Mutating a nanobody against a Streptomyces nuclear transport factor 2 family protein

Our target was a nuclear transport factor 2 family protein from Streptomyces.

Here is its sequence: MTITADSVRTLERTRIQAMLANDVTCLRTLISPQCSYVHTTGRLDTGESYLASLGDGLFRYEDLSVSDQSVTLQAATAVVVYRLSARIVIDAEPVVSESRCTAVWAERHDSIQVIAFQATPVKP

And here is the starting nanobody, numbered sequentially like the target: QLQLVESGGGLVQAGGSMRLSCAASGTLIIDVMGWHRQAPGKQRELVAKIYAGNPYYDDSVKGRFTISRDNTKNTVYLQMNSLKVEDTAVYYCAAIVLRGSDRYYWGQGTQVTVSS

Computed backbone of the complex, before any changes:
Amino acid sequence: MTITADSVRTLERTRIQAMLANDVTCLRTLISPQCSYVHTTGRLDTGESYLASLGDGLFRYEDLSVSDQSVTLQAATAVVVYRLSARIVIDAEPVVSESRCTAVWAERHDSIQVIAFQATPVKP
Amino acid sequence: QLQLVESGGGLVQAGGSMRLSCAASGTLIIDVMGWHRQAPGKQRELVAKIYAGNPYYDDSVKGRFTISRDNTKNTVYLQMNSLKVEDTAVYYCAAIVLRGSDRYYWGQGTQVTVSS
Repeated sequence: MTITADSVRTLERTRIQAMLANDVTCLRTLISPQCSYVHTTGRLDTGESYLASLGDGLFRYEDLSVSDQSVTLQAATAVVVYRLSARIVIDAEPVVSESRCTAVWAERHDSIQVIAFQATPVKP
Repeated sequence: QLQLVESGGGLVQAGGSMRLSCAASGTLIIDVMGWHRQAPGKQRELVAKIYAGNPYYDDSVKGRFTISRDNTKNTVYLQMNSLKVEDTAVYYCAAIVLRGSDRYYWGQGTQVTVSS
């Protein structure tokens, strides 16, 4: 699979949909187990530990809205930057956040996966 | 491990103000900090919580209480204004770490008593 701006936009859309659906099986195809995943609170996960937490029901995405998305291709990678509005259920209570996010997608043997993700909180 | 230490409780006259503080010790990044309260004979209830700078309030305290967090001190505050007798309770600091089975951490609680 070859990385292009259109393929990465599709993959990001698929990743967001899988997050909303709590589809860990799908997310595992999109996120490297070794991914550095930095949450909007500054907490660092690996791709593996992020997916384990999601699968264990520690939190659930209720609503995700992406805006201001840009894609920059660099060799066998794509850097995707966007604004994310999130409504997340933690311990049966909703919380909201607004973040500026960066996702780095890289070509693998026969797939394209996120290898780094970072969210930075922004004021509403 | 994570320890939560509340401070700032005590006795206050109705209509008065009080500020609670809760400092977290330890190295864990805390995803959610907040306050719960338990009045005599009642269940513990959420008062307020804050996630990534975004506060959430129970309807009974909206407009009167303000939660804030100092990211550099890992400390959460509850500013309580226009206090009512029905605000009398033990107030507990709570922290949620979104990892593993040790998700919730509680302080020992601080008494807030509002006299008429």

Every structure and every verdict on binding here came from computation, and none from experiment.

Trial 1 made two mutations in the binder's CDR2, Y51→P and N54→D. Y51 lay against target T40, T41, I88, I90 and V95 through S97, while N54 hydrogen-bonded to the backbone of target V96. According to the structural model, the pair sharply decreased binding relative to the starting design, our first incumbent. The variant could not be placed reliably on the target, and either mutation could have been responsible.

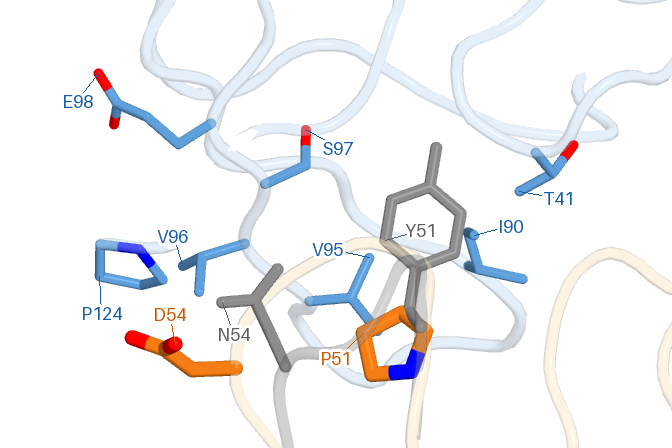
Y51→P and N54→D laid onto the earlier pose near target T41, I90 and V96, with old side chains gray, new ones orange and target residues blue. The close-ups each come from a single predicted structure, whose polar contacts are dashed; the discussion ignores those that don't recur across predictions.

Trial 2 moved to CDR3 with R99→W. The arginine only grazed target L58. Given the tryptophan, predicted binding dropped. Yet the new ring hydrogen-bonded to target H39 and touched target R43, Y50, S53, L54 and F59. Elsewhere, despite some gains, binder L98 lost its backbone hydrogen bond to target R43, and binder D31 stopped packing against that arginine. Making room for the ring may have cost more than its contacts repaid.

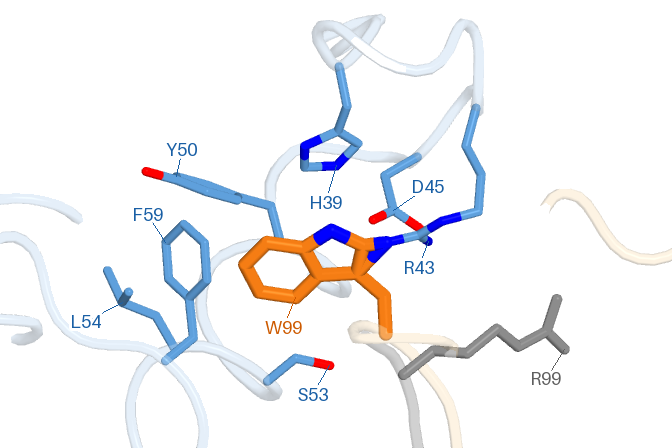
R99→W among target H39, R43, Y50 and F59.

Trial 3 combined I29→P in CDR1 with G100→D in CDR3. I29 rested on target T41 and R43, and G100 just brushed target L58. Compared with the incumbent, the pair was predicted to reduce affinity greatly, and no dependable complex emerged. Adding a proline and removing a glycine both restrict a backbone, so either loop may have lost a shape it needed.

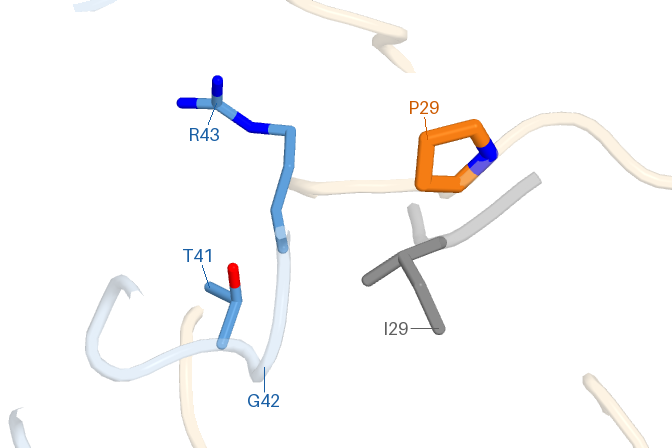
I29→P beside target T41, G42 and R43.

Trial 4 was D31→Y, in CDR1. The aspartate made a hydrogen bond to target T41 and a salt bridge with target R43. There was reason to expect that the mutation made binding much weaker. The model found no convincing pose. A bulky, neutral ring cannot replace that charge pairing, which suggests that the short acid was an anchor.

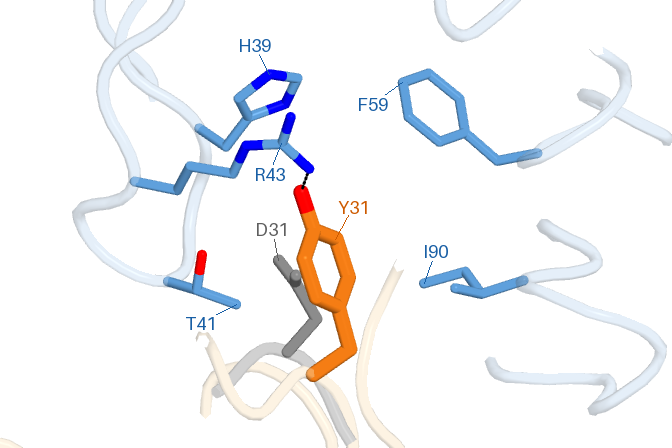
D31→Y near target H39, T41 and R43.

Trial 5 returned to CDR2 with K49→V and A52→H. K49 sat at the fringe of target E93, P94 and V95, and A52 at the fringe of target T40, S97 and P121. The computed effect on binding was a large reduction, with no trustworthy pose. Such faint original contacts don't explain it, though histidine may have been too big for the space.

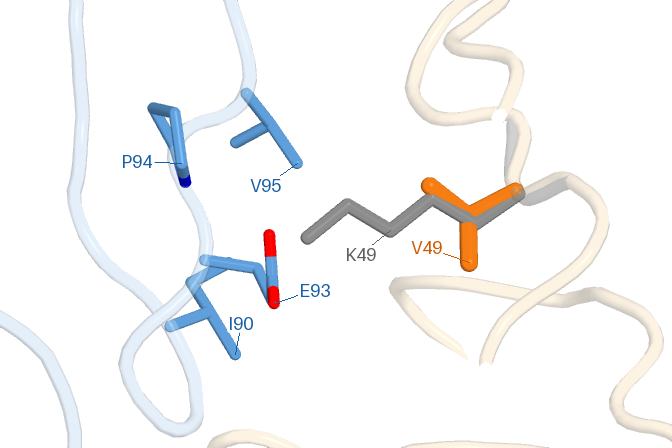
K49→V laid onto the earlier pose beside target E93, P94 and V95.

Trial 6 paired Y51→L with I96→Y. Y51 covered its broad patch around target I88 and V95, and binder I96, in CDR3, leaned on target I90 and D91. In the structural model, these mutations decreased binding severely and left the binder's position uncertain. Shrinking one side chain while enlarging another may have spoiled the fit around target I90.

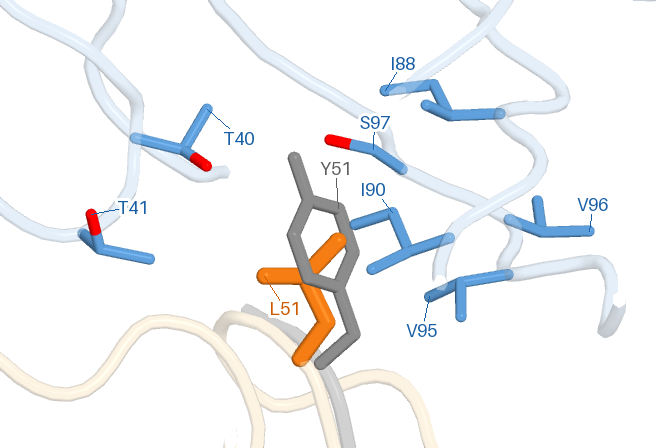
Y51→L facing target T41, I88, I90 and V95.

Trial 7 was Y104→R, in CDR3, where the tyrosine touched and hydrogen-bonded to target D91. With arginine there, predicted binding rose, and this variant became the incumbent. R104 formed a salt bridge with target D91. Binder K49 also gained a salt bridge with target E93 and a hydrogen bond to the backbone of target P94. Positive charge seemed to suit this acidic stretch of the target.

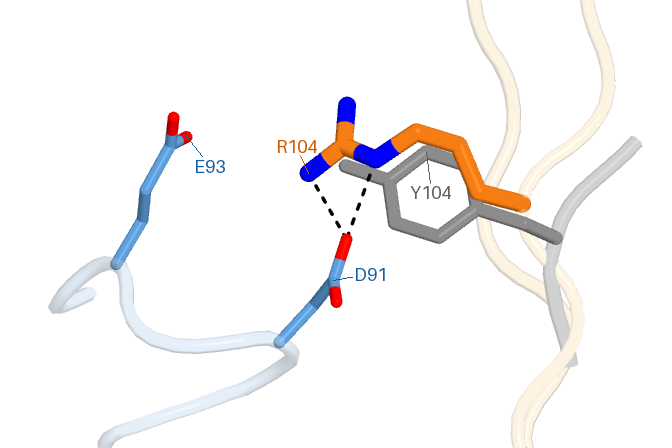
Y104→R with target D91 and E93.

Trial 8 tried K49→S with Y51→I. K49 held those new links to target E93 and P94, and Y51 still spanned its patch. Against the incumbent, the pair was predicted to roughly preserve affinity, and it was not carried forward. Serine kept the backbone hydrogen bond, while isoleucine reached only target T41 and V95. Binder I29 lost its packing, but binder V32, H36 and L46 picked up target V95, E93 and P94, respectively. Those gains may have offset the missing ring.

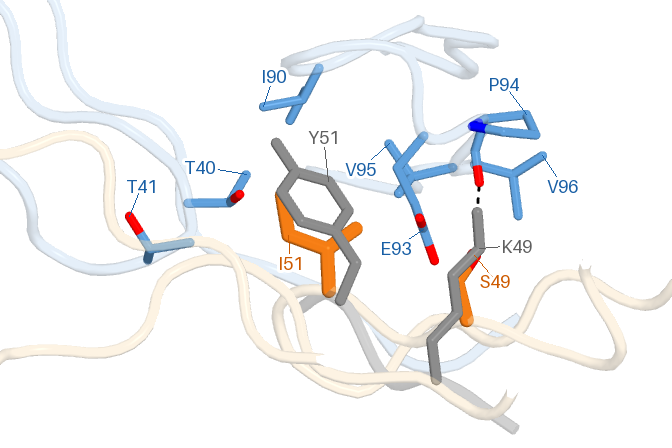
Y51→I and K49→S near target T41, E93, P94 and V95.

Trial 9 took Y51→P alone, replacing the ring that reached from target T40 to S97. There was reason to expect far weaker binding, and the model settled on no clear pose. This time we could assign the loss to proline, which probably both uncovered the hydrophobic patch and constrained the CDR2 backbone.

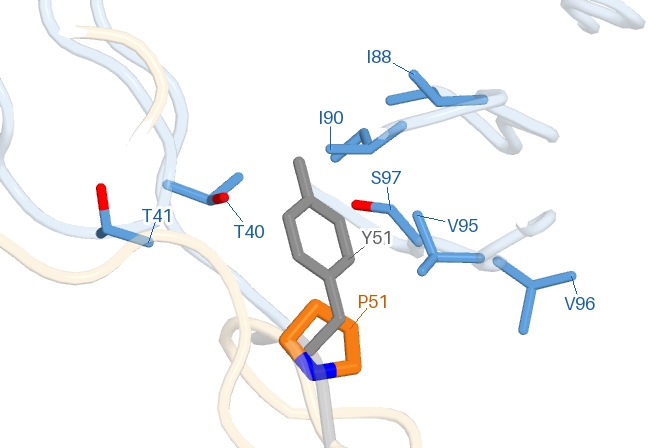
Y51→P opposite target T40, I88, I90 and V95.

Trial 10 took N54→D alone. The asparagine hydrogen-bonded to the backbone of target V96. Judged against the incumbent, the modelled effect on binding was a reduction. Aspartate only skimmed target V96, S97 and E98, and a new salt bridge from binder R99 to target D45 did not make up the difference. A likely reason was that the mutation gave up a hydrogen bond while placing negative charge near target E98.

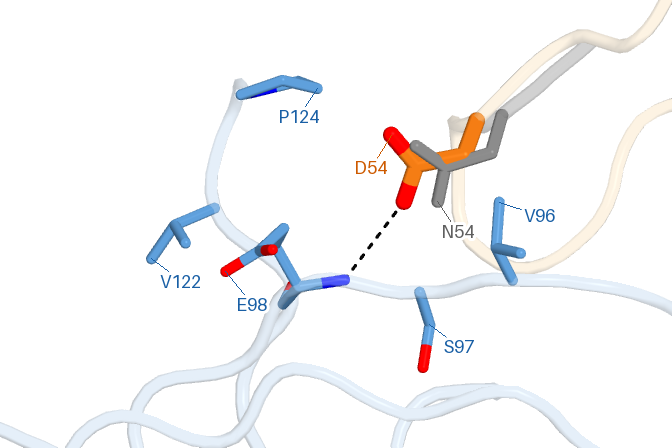
N54→D alongside target V96, S97 and E98.

Trial 11 combined R99→H with the reversion R104→Y. R99 hardly reached target R43, and R104 had its salt bridge with target D91. According to the model, the pair decreased binding. Histidine stayed just as peripheral, and tyrosine recovered its old hydrogen bond, but the salt bridges to target D91 and E93 were both gone. That pointed toward position 104, consistent with trial 7.

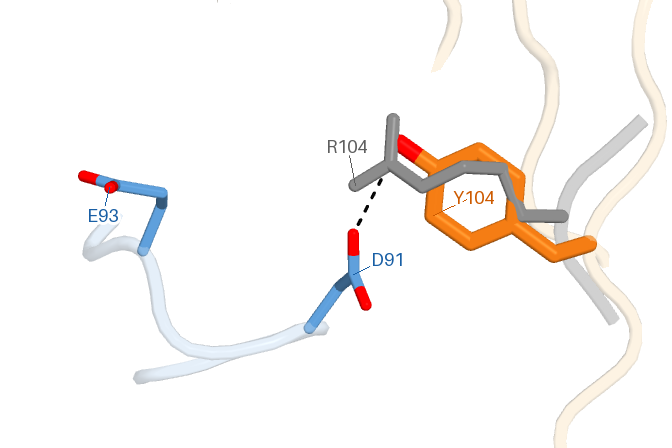
R104→Y with target D91 and E93.

Trial 12 made D31→W and, in CDR3, L98→K. Both original residues held target R43, D31 by a salt bridge and L98 through its backbone, and the leucine side chain met target I90. Given these mutations, predicted binding dropped steeply, with no reliable pose. Removing an acid and adding a base near a target arginine plausibly turned attraction into repulsion.

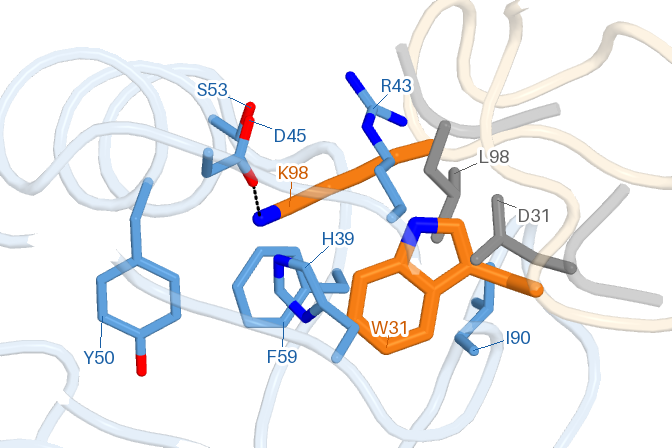
L98→K and D31→W around target R43, F59 and I90.

Trial 13 brought Y51→L together with L98→I. Both the tyrosine and the leucine it started from touched target I90, the tyrosine as part of its wider patch. The pair was predicted to reduce affinity far below the incumbent's. L51 retained only target V95, and binder D31 lost its hydrogen bond to target T41. I98 contacted target R43, L58, F59 and I90, but without the backbone hydrogen bond to R43. The extra packing apparently could not cover those losses.

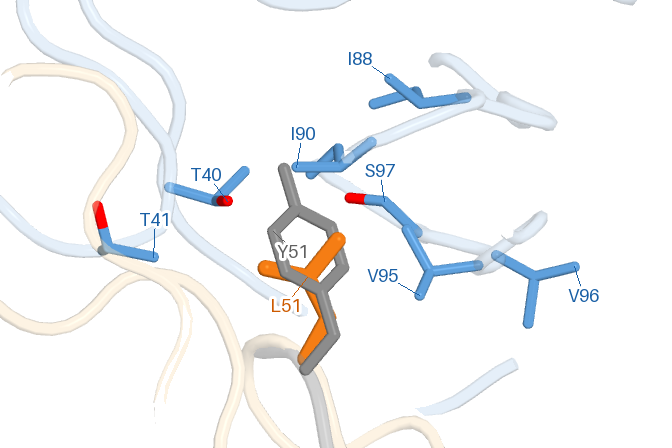
Y51→L with target T40, T41, I90 and V95.

Trial 14 was Y51→E, again at the ring lying over target I88, I90 and V95. We had reason to expect much weaker binding from this variant, for which no credible complex was found. Burying a carboxylate against hydrophobic side chains strips away its water without offering a countercharge, and that was probably the trouble.

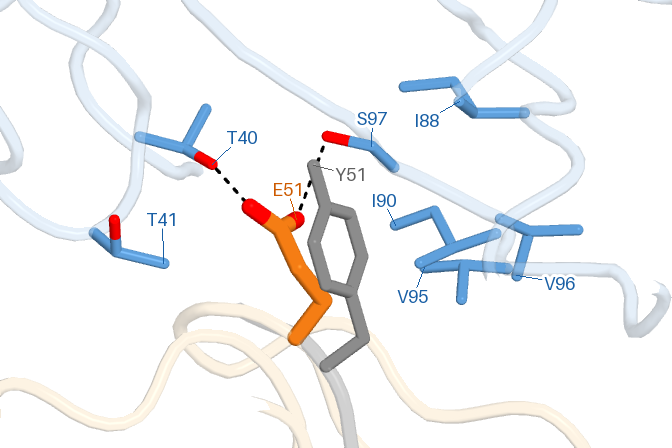
Y51→E facing target I88, I90 and V95.

Trial 15 joined V32→Y, in CDR1, with R104→N. V32 sat against target I90, and R104 paired with target D91. The predicted effect on binding was a large reduction. Y32 found no lasting contact, N104 scarcely reached target D91, and binder I29 and Y51 each lost some packing. The missing salt bridge and a poorly accommodated ring may both have contributed.

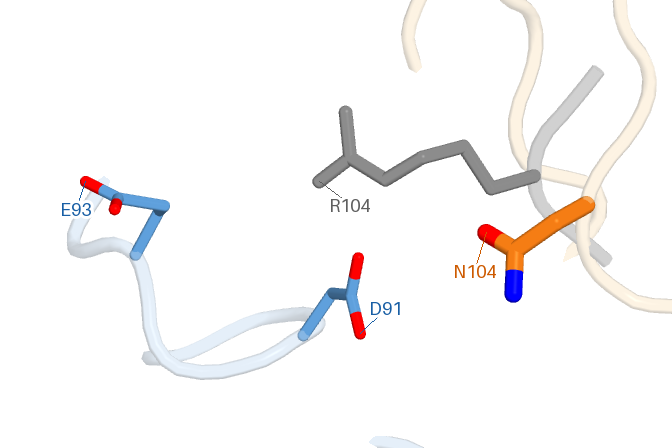
R104→N near target D91 and E93.

Trial 16 made Y51→K and R104→F, replacing the ring on the target's hydrophobic patch and the partner of target D91. The structural model indicated greatly decreased binding and offered no firm pose. The chemistry looked mismatched at both sites, with a charge offered to a greasy surface and a greasy ring offered to an acid.

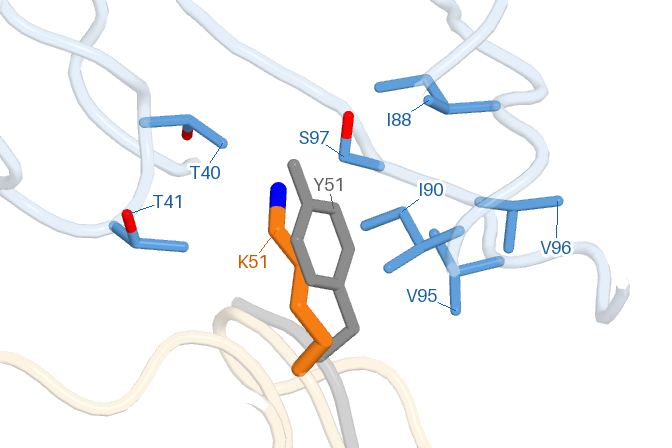
Y51→K laid onto the earlier pose over target I88, I90 and V95.

Trial 17 combined N54→S with D102→L, in CDR3. N54 had its hydrogen bond to the backbone of target V96, and D102 touched target L58. With both mutations, computed binding rose, and the variant became the incumbent, with R104 retained. S54 now rested against target V96 and L102 against target D91, although binder K49 lost its salt bridge and Y51 its contact with target V96. The contacts alone don't explain the gain. Removing an acid within reach of target D91 may have helped, but neither mutation was tested alone.

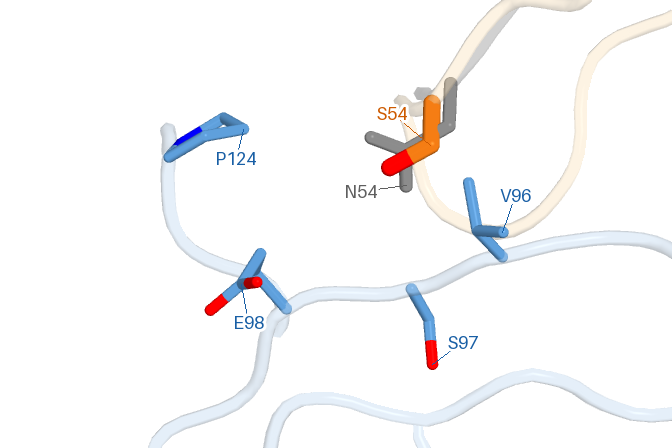
N54→S beside target V96, S97 and E98.

Trial 18 tried A52→G and S54→R. The alanine touched target T40, and the serine target V96. Compared with the incumbent, this pair was predicted to reduce affinity sharply. That was despite the arginine reaching target V96, S97 and P124 and forming a salt bridge with target E98. Glycine made only glancing contacts and may have loosened CDR2, but the contacts don't account for so large a loss.

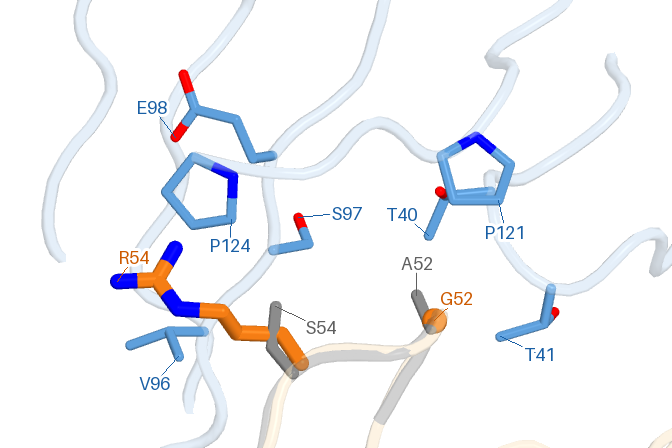
S54→R and A52→G among target T40, V96, E98 and P124.

Trial 19 paired K49→R with R99→D. K49 hydrogen-bonded to the backbone of target P94 and touched target V95, while R99 had no persistent partner. There was reason to expect stronger binding, and both mutations were kept. R49 hydrogen-bonded to the backbones of target I90 and E93 and lay against target E93 and V95. D99 only brushed target R43. Binder I29 gained a backbone hydrogen bond to that arginine while leaving target T41, and binder L46 and Y56 gained packing on target E93 and P94. Arginine's branched set of hydrogen-bond donors may have suited that backbone, and an acid may have been more comfortable near target R43, but we could not divide the credit.

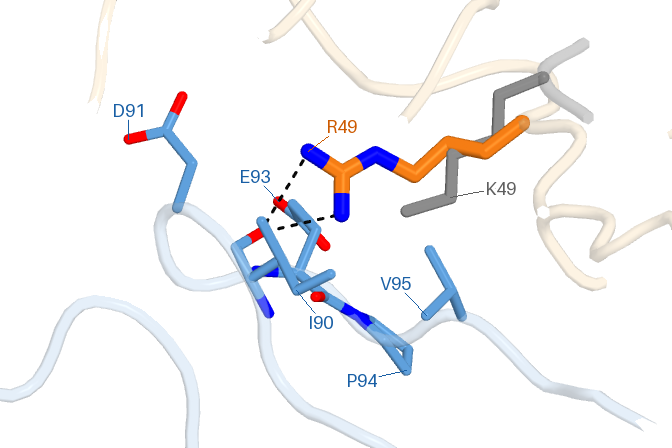
K49→R with target I90, E93, P94 and V95.

That variant was the best overall. It carried K49→R, N54→S, R99→D, D102→L and Y104→R, and was predicted to bind far better than the starting design, through a confidently modelled interface.

Here is its sequence: QLQLVESGGGLVQAGGSMRLSCAASGTLIIDVMGWHRQAPGKQRELVARIYAGSPYYDDSVKGRFTISRDNTKNTVYLQMNSLKVEDTAVYYCAAIVLDGSLRRYWGQGTQVTVSS

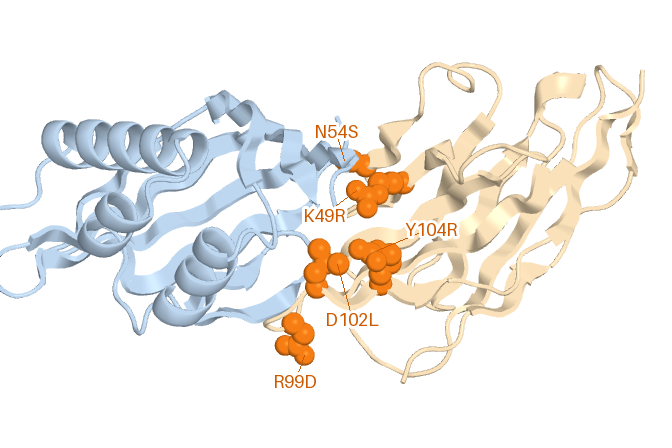
The whole final complex, with the target pale blue, the binder pale orange and the side chains that differ from the start as orange spheres.

So what did this target want? At target T41 and R43, the predictions favored a short acid at binder position 31, supported by backbone hydrogen bonds from binder I29 and L98. Over the hydrophobic patch of target I88, I90 and V95, they favored binder Y51, flanked by the aliphatic V32, I96 and L98. Isoleucine at 51 was tolerated in the one setting tried, alongside K49→S. Around target D91 and E93, they favored arginine at binder position 104, the only gain traced to a single mutation. A small serine at 54 with leucine at 102 was favored as a pair, as was arginine at 49 with aspartate at 99.

The predictions went against proline or charge at binder position 51, aromatic bulk at 31, an acid at 54 and tryptophan at 99. Both pairs containing leucine at 51 also fared badly, and every variant that gave up R104 fell behind. Added contacts were no guarantee of better predicted binding, and the favored designs kept their hold on target R43 and the hydrophobic patch while bringing positive charge to target D91.